# Changing a nanobody against a CBM20 domain

Our target was the CBM20 domain of chloroplastic phosphoglucan, water dikinase from Arabidopsis thaliana.

Target sequence: KKDGSGTKVRLNVRLDHQVNFGDHVAMFGSAKEIGSWKKKSPLNWSENGWVCELELDGGQVLEYKFVIVKNDGSLSWESGDNRVLKVPNSGNFSVVCHWDA

Starting nanobody, numbered sequentially along its chain: QVQLVESGGGLVQPGGSLRLSCVASGFTEEELSYTLMGWFRQAPGKEREGLSLIGPRRSSYTSYSDSVKGRFTISRDNAKNTVYLQMNSLKPEDTAVYYCVARDLGGLETKLYWGQGTQVTVSS

This is the structural model for those sequences.
Amino acid sequence: KKDGSGTKVRLNVRLDHQVNFGDHVAMFGSAKEIGSWKKKSPLNWSENGWVCELELDGGQVLEYKFVIVKNDGSLSWESGDNRVLKVPNSGNFSVVCHWDA
Amino acid sequence: QVQLVESGGGLVQPGGSLRLSCVASGFTEEELSYTLMGWFRQAPGKEREGLSLIGPRRSSYTSYSDSVKGRFTISRDNAKNTVYLQMNSLKPEDTAVYYCVARDLGGLETKLYWGQGTQVTVSS
């Protein structure tokens, strides 16, 4: 669904976290770009962390959580409340996250 | 119905090479964009061992277990819905049944699919 209100913001997300072979990190959250709480969005492994690049409508409140899809198929969710980010109105931004932090 | 069909196994001498193929069918294009694929093996009397994984089309990623790193290479051909395992410098301890695996990373409930397996035997 298009938001006709404003500027797109590029957000680079990095999760500094190591997982065991066969485990895979995904992002789950409110934005349509990460599945609108209906699908998990798998992250990509770079040389030192799990990353994704999102193009979001500026000014929104992004609510999200990381999950590990484990090798046996079970899910390991971050503990605690969902992460909340007020997306800036414009620009190109990065966030570096740590598991359970 | 999702199906994974392995082929390319057989008998090979130590130091030799084989290329395994896994043809995936029954997935939609959307499902494939969220599906991690890879290879496991099981030797007689041993636990199933993970070898290599390739990320879904949305998330480029390859990984290898220490036991095969440098000798095995995972790749895929998206047009054929096929994942390959190139196995070089084969050793007798690589003898096992090799299984293709697929895991949906996007769904709220994770689904795991296994192929029937293909036998690889490394012997003089």

Every structure and outcome here was predicted by computation, and none was measured.

## S60→D and T110→V

In the starting nanobody, our first template, the backbone of S60 in CDR2 hydrogen-bonded to target N44, and T110 in CDR3 touched target V69 and G73. With both changed, the variant was predicted to bind much like the template, which stayed. D60 kept the bond, and V110 still touched target V69.

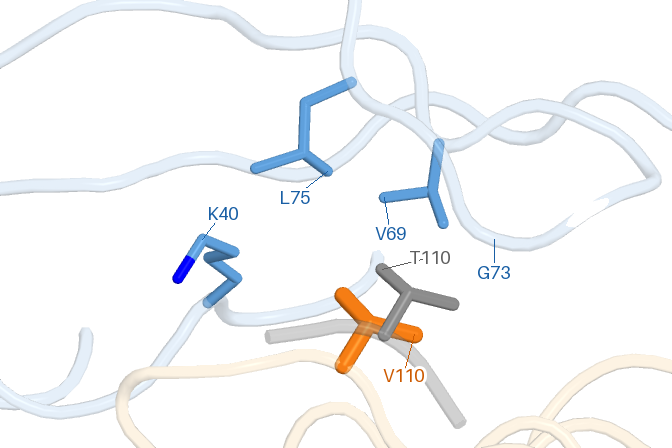
T110→V near target V69 and G73, with the old side chain gray, the new one orange and target residues blue. Only one of the repeated predictions is pictured each time, with dashes for its possible hydrogen bonds; the text counts only contacts that most of the models share.

## T110→N

What about asparagine for that threonine beside target V69 and G73? This variant showed a loss in predicted affinity. N110 bonded to the backbone of target K70 and S74, but binder Y61 left target W50. New hydrogen bonds may not have repaid the lost packing.

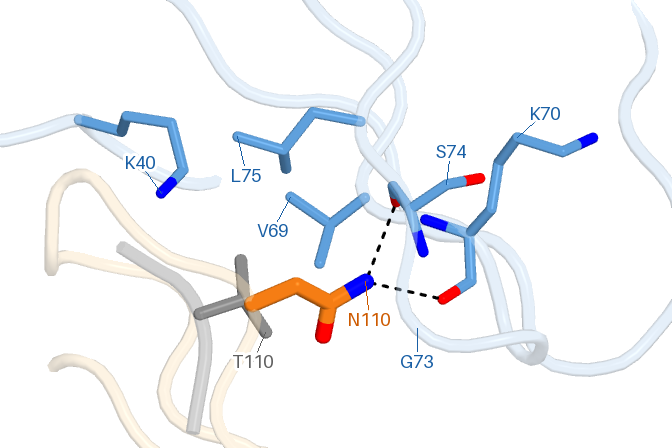
T110→N near target K70, G73, S74 and L75.

## R58→N and T110→V

Valine again replaced the threonine against target V69 and G73, alongside a change at CDR2's R58, which had no lasting contact. Predicted binding improved, and this became the template. N58 found no steady partner, but binder Y34 gained target K40 and S41, and binder L36 reached target H24. Shedding positive charge may have suited this lysine-rich site, though neither change was tested alone.

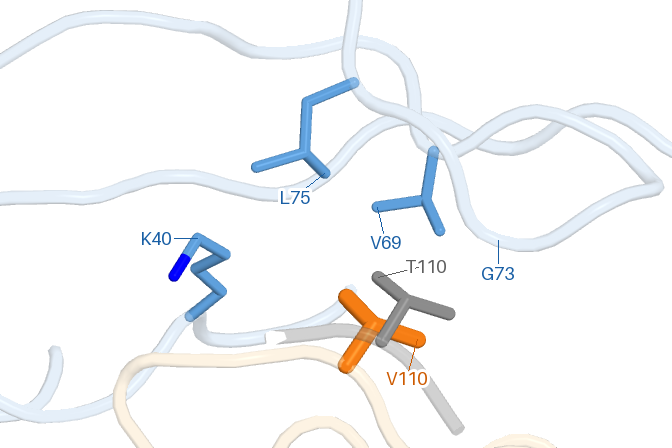
T110→V near target V69, G73 and L75.

## S60→L, V110→W and L112→H

S60 bonded to target N44, V110 touched target V69, and CDR3's L112 lay against target D72 and G73. This variant was predicted to bind far more loosely. No reliable pose emerged. Tryptophan may have crowded the interface, but the changes could not be separated.

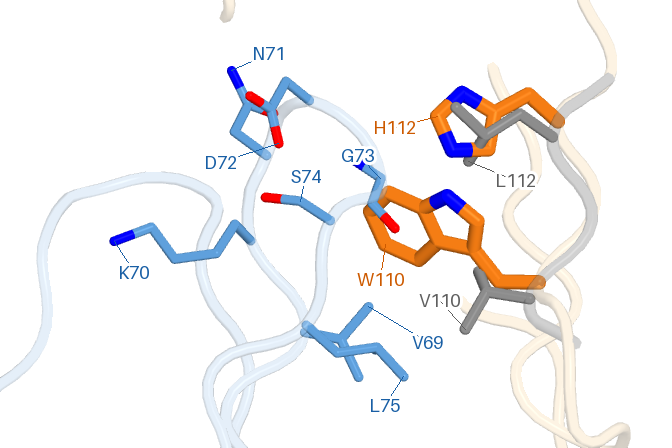
V110→W and L112→H near target V69, D72 and G73.

## R103→S and L112→T

R103, in CDR3, bonded to target G22 and N71 and touched target V69, while L112 met target D72 and G73. The variant showed a large loss in predicted affinity. Its placement was uncertain, perhaps because shortening both side chains removed too much contact.

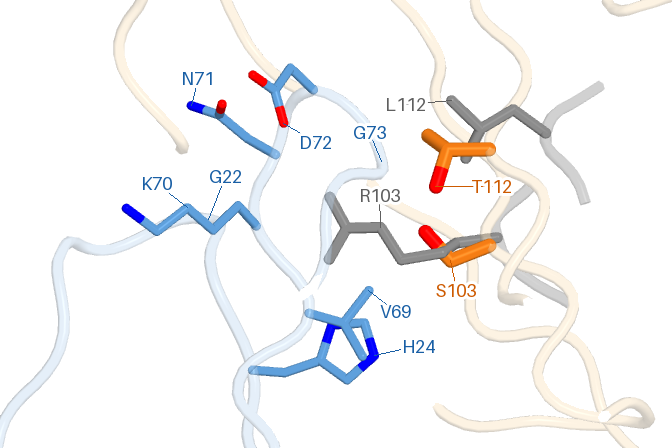
R103→S and L112→T near target G22, N71 and D72.

## S33→T, R57→A and D104→Y

Here each CDR took a change. S33 only grazed target P42, and R57 and D104 had no steady partners. Modelled binding improved, and all three were carried forward. The new residues were similarly detached, and binder Y61 lost target H24, so the contacts did not explain the gain.

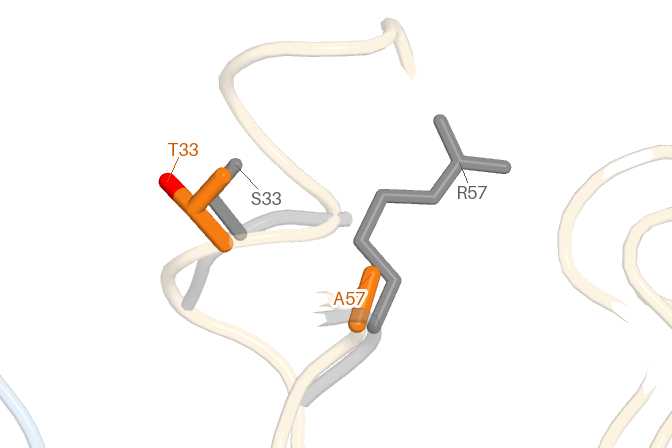
S33→T and R57→A, with no target residue near enough to draw.

## R103→K and G107→W

R103 now bonded to target H24 as well as G22 and N71, while CDR3's G107 brushed target K38 and K40. With these changes, the nanobody was predicted to bind far more loosely. It had no dependable pose. Lysine may not have reproduced arginine's bonds, or the loop may have needed glycine's flexibility.

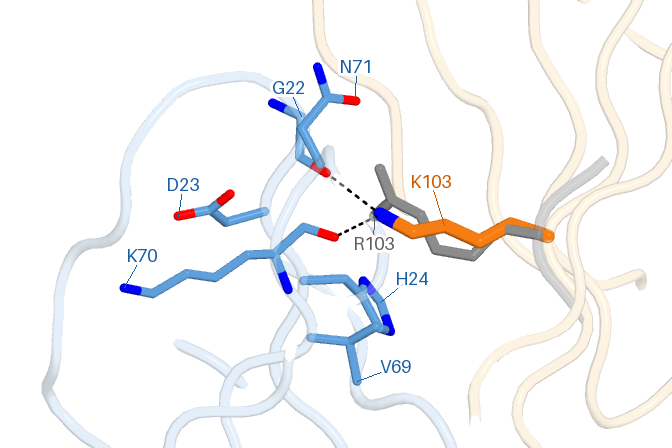
R103→K near target G22, H24 and N71.

## S60→D

S60 held target N44 through both backbone and side chain. The aspartate variant came out about level in predicted affinity and was not kept. The side-chain bond disappeared while the backbone bond survived, suggesting that serine's hydroxyl was dispensable.

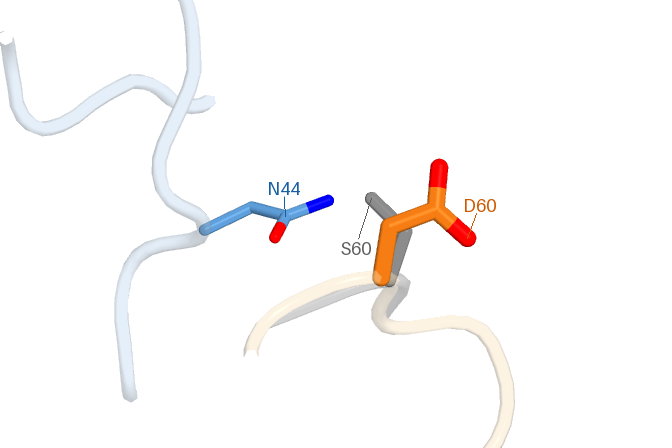
S60→D beside target N44.

## S60→G, R103→I and V110→T

S60 bonded to target N44, R103 to target G22, H24 and N71, and V110 rested on target V69, G73 and L75. Predicted binding was severely impaired. No trustworthy pose remained. Isoleucine's side chain cannot donate hydrogen bonds, which was one possible cause among several.

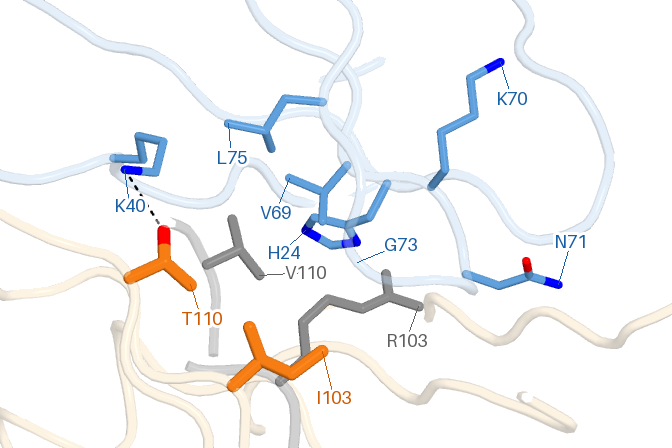
R103→I and V110→T near target H24, V69, N71 and L75.

## T33→E and S60→D

T33 skimmed target P42, and S60 bonded to target N44. This pair was predicted to bind more loosely. E33 still skimmed and D60 kept the backbone bond, so those contacts explained little. Since S60→D alone had been neutral, suspicion fell on glutamate, possibly for adding charge to an already acidic CDR1.

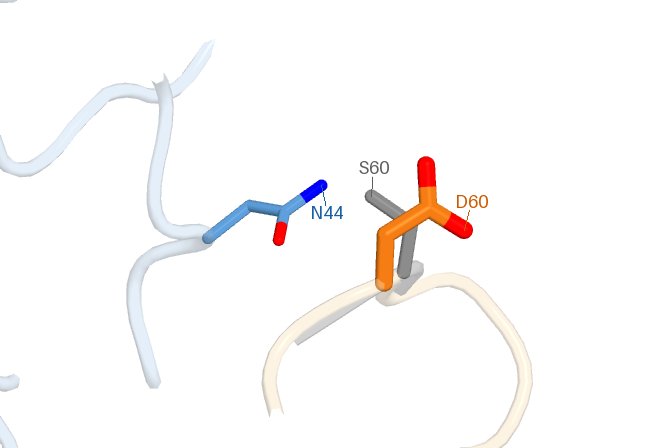
S60→D next to target N44.

## Y34→E, R103→S and V110→T

In CDR1, Y34 lay along target K39, K40 and S41, while R103 and V110 flanked target V69. This variant brought a steep drop in predicted affinity. Its pose was unreliable. Losing an aromatic ring and arginine's reach together may have weakened separate parts of the interface.

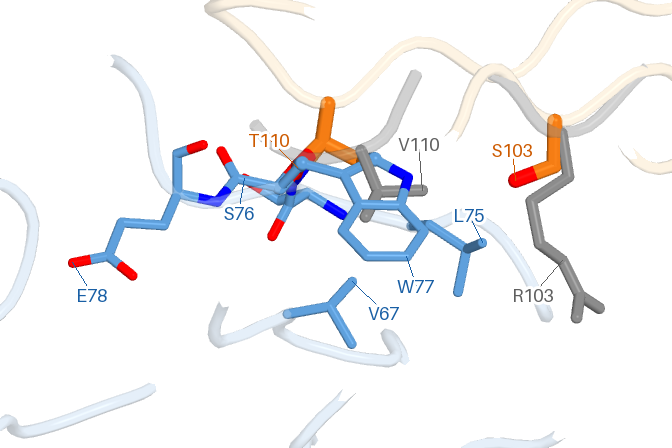
V110→T and R103→S near target L75, S76 and W77, with the old binder laid onto the new pose.

## Y61→I

Now consider Y61 in CDR2, which nestled against target W45 and W50 and bonded to target D23 and N44. With isoleucine there, computed binding was greatly impaired, and no convincing pose was found. This change stood alone, so the tyrosine's ring, its hydroxyl or both probably mattered.

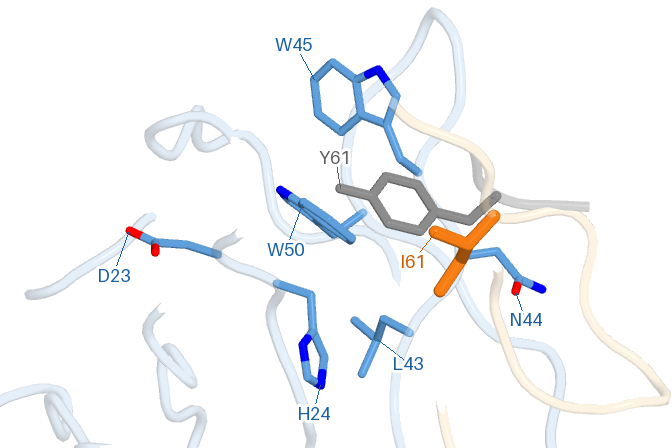
Y61→I near target D23, N44, W45 and W50.

## V110→H

V110 sat on the mostly nonpolar patch of target V69, G73 and L75. The histidine variant was predicted to bind far more loosely. It could not be placed reliably. As with asparagine, a larger, more polar side chain seemed ill suited here.

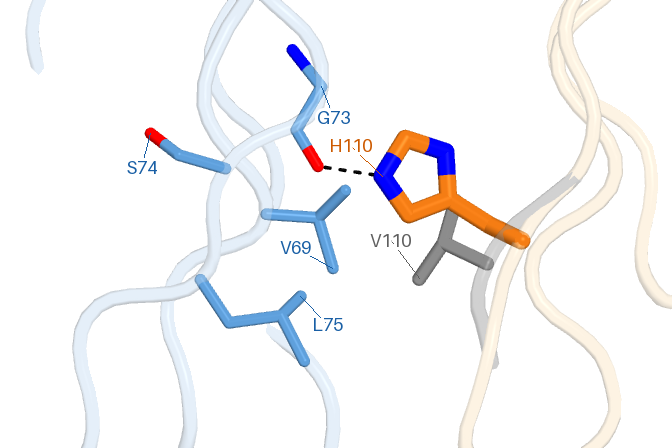
V110→H near target V69, G73 and L75.

## S60→G and L112→R

S60 bonded to target N44, and L112 touched target D72. The variant showed a large loss in predicted affinity. You might have expected a salt bridge to that aspartate, but no dependable pose supported one. Glycine may have loosened CDR2, or arginine may have fitted poorly.

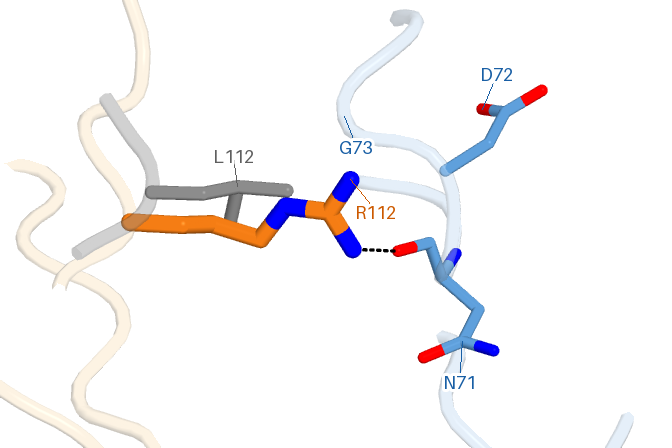
L112→R near target N71, D72 and G73.

## T33→E, S60→G and R103→I

T33 grazed target P42, S60 held target N44, and R103 bridged target G22, H24 and N71. Predicted binding was sharply impaired, leaving the pose unresolved. Each change had appeared in an earlier losing variant, so the blame could have been shared.

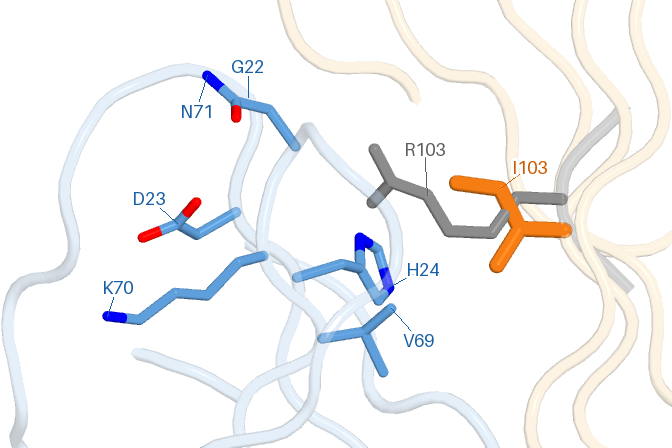
R103→I near target G22, H24 and N71.

## R103→W

What if only that arginine, bonded to target G22, H24 and N71, was replaced? The tryptophan variant was predicted to bind about as tightly as the template, which stayed. W103 leaned on target N71 and bonded to its backbone. Apparently a large hydrogen-bond donor could serve without a positive charge.

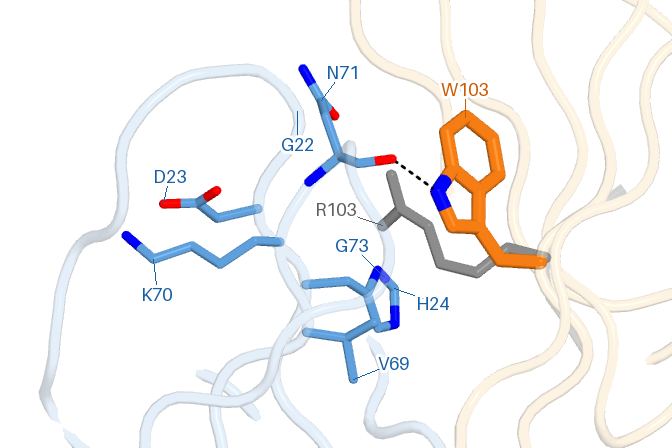
R103→W near target H24, V69 and N71.

## E31→D

E31, in CDR1, had no lasting contact with the target. The aspartate variant gained predicted affinity and became the template. D31 was equally detached, while target H24 regained binder Y61 and lost binder R103 and L105. Shortening the side chain may have acted indirectly, but the contacts gave no clear explanation.

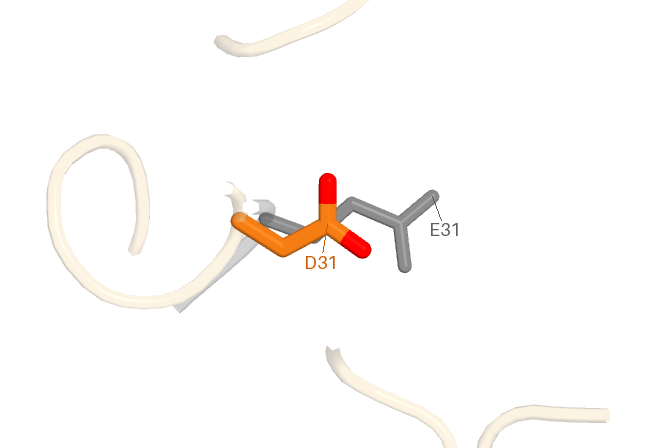
E31→D, with no target residue close enough to show.

## G106→Q

G106, in CDR3, only brushed target K39. With glutamine there, modelled binding was heavily impaired. Q106 made a backbone bond to target K40, but binder S60 lost its backbone bond to target N44, and binder Y61 left target H24. Accommodating glutamine may have shifted CDR2's seating.

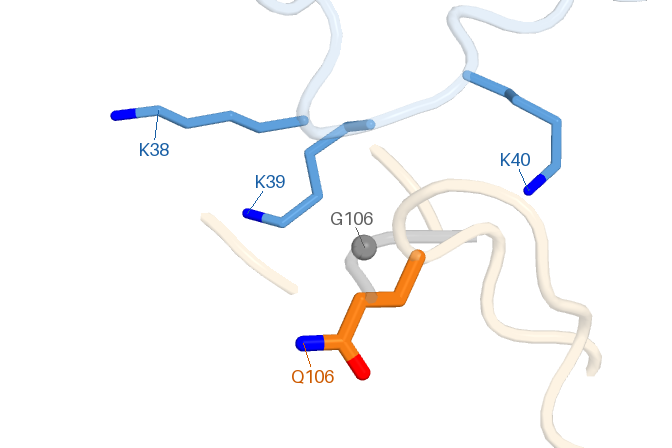
G106→Q near target K38, K39 and K40, with the old binder laid onto the new pose.

## L36→N, L53→H and L108→E

These leucines, one per CDR, touched target H24 and P42, target G22, and target K38, respectively. The variant was predicted to bind far more loosely. N36 bonded to target H24 and H53 to target N71, but E108 left target K38, and binder R103 lost its bonds to target N71. Polar contacts were apparently poor substitutes for leucine packing.

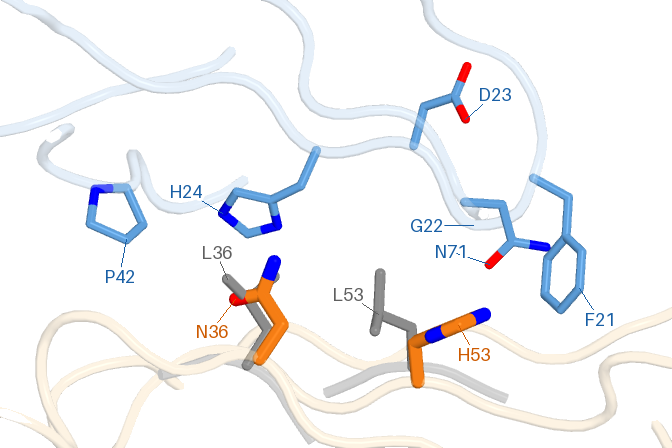
L53→H and L36→N near target F21, H24, P42 and N71.

## R58→N, T110→V, S33→T, R57→A, D104→Y and E31→D together

The best design carried these six changes. It was predicted to bind far better than the start, with moderate confidence in its interface.

Final sequence: QVQLVESGGGLVQPGGSLRLSCVASGFTEEDLTYTLMGWFRQAPGKEREGLSLIGPANSSYTSYSDSVKGRFTISRDNAKNTVYLQMNSLKPEDTAVYYCVARYLGGLEVKLYWGQGTQVTVSS

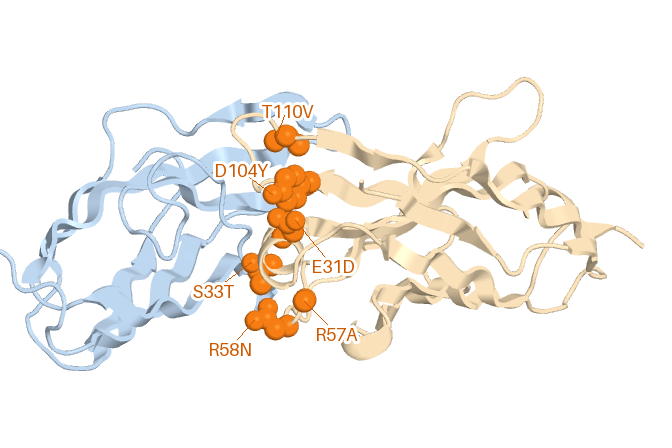
The final complex, with the target pale blue, the binder pale orange and side chains differing from the start as orange spheres.

So what did this target want? The predictions favored tyrosine at binder position 61, against target W45 and W50, and a compact, branched residue such as valine at 110, against target V69. They accepted arginine or tryptophan at 103, bonding to target N71, and serine or aspartate at 60, with its backbone holding target N44. Binder E30 paired with target K39 but went untested, while binder Y34 and leucines 36, 53, 108 and 112 supplied packing tested only in combined changes.

The predictions argued against isoleucine at binder position 61, asparagine or histidine at 110, glutamine for glycine at 106, and trading packing for extra hydrogen bonds. They favored keeping the central contacts and varying the loop residues around them, since every gain included a change at a position with no steady target contact.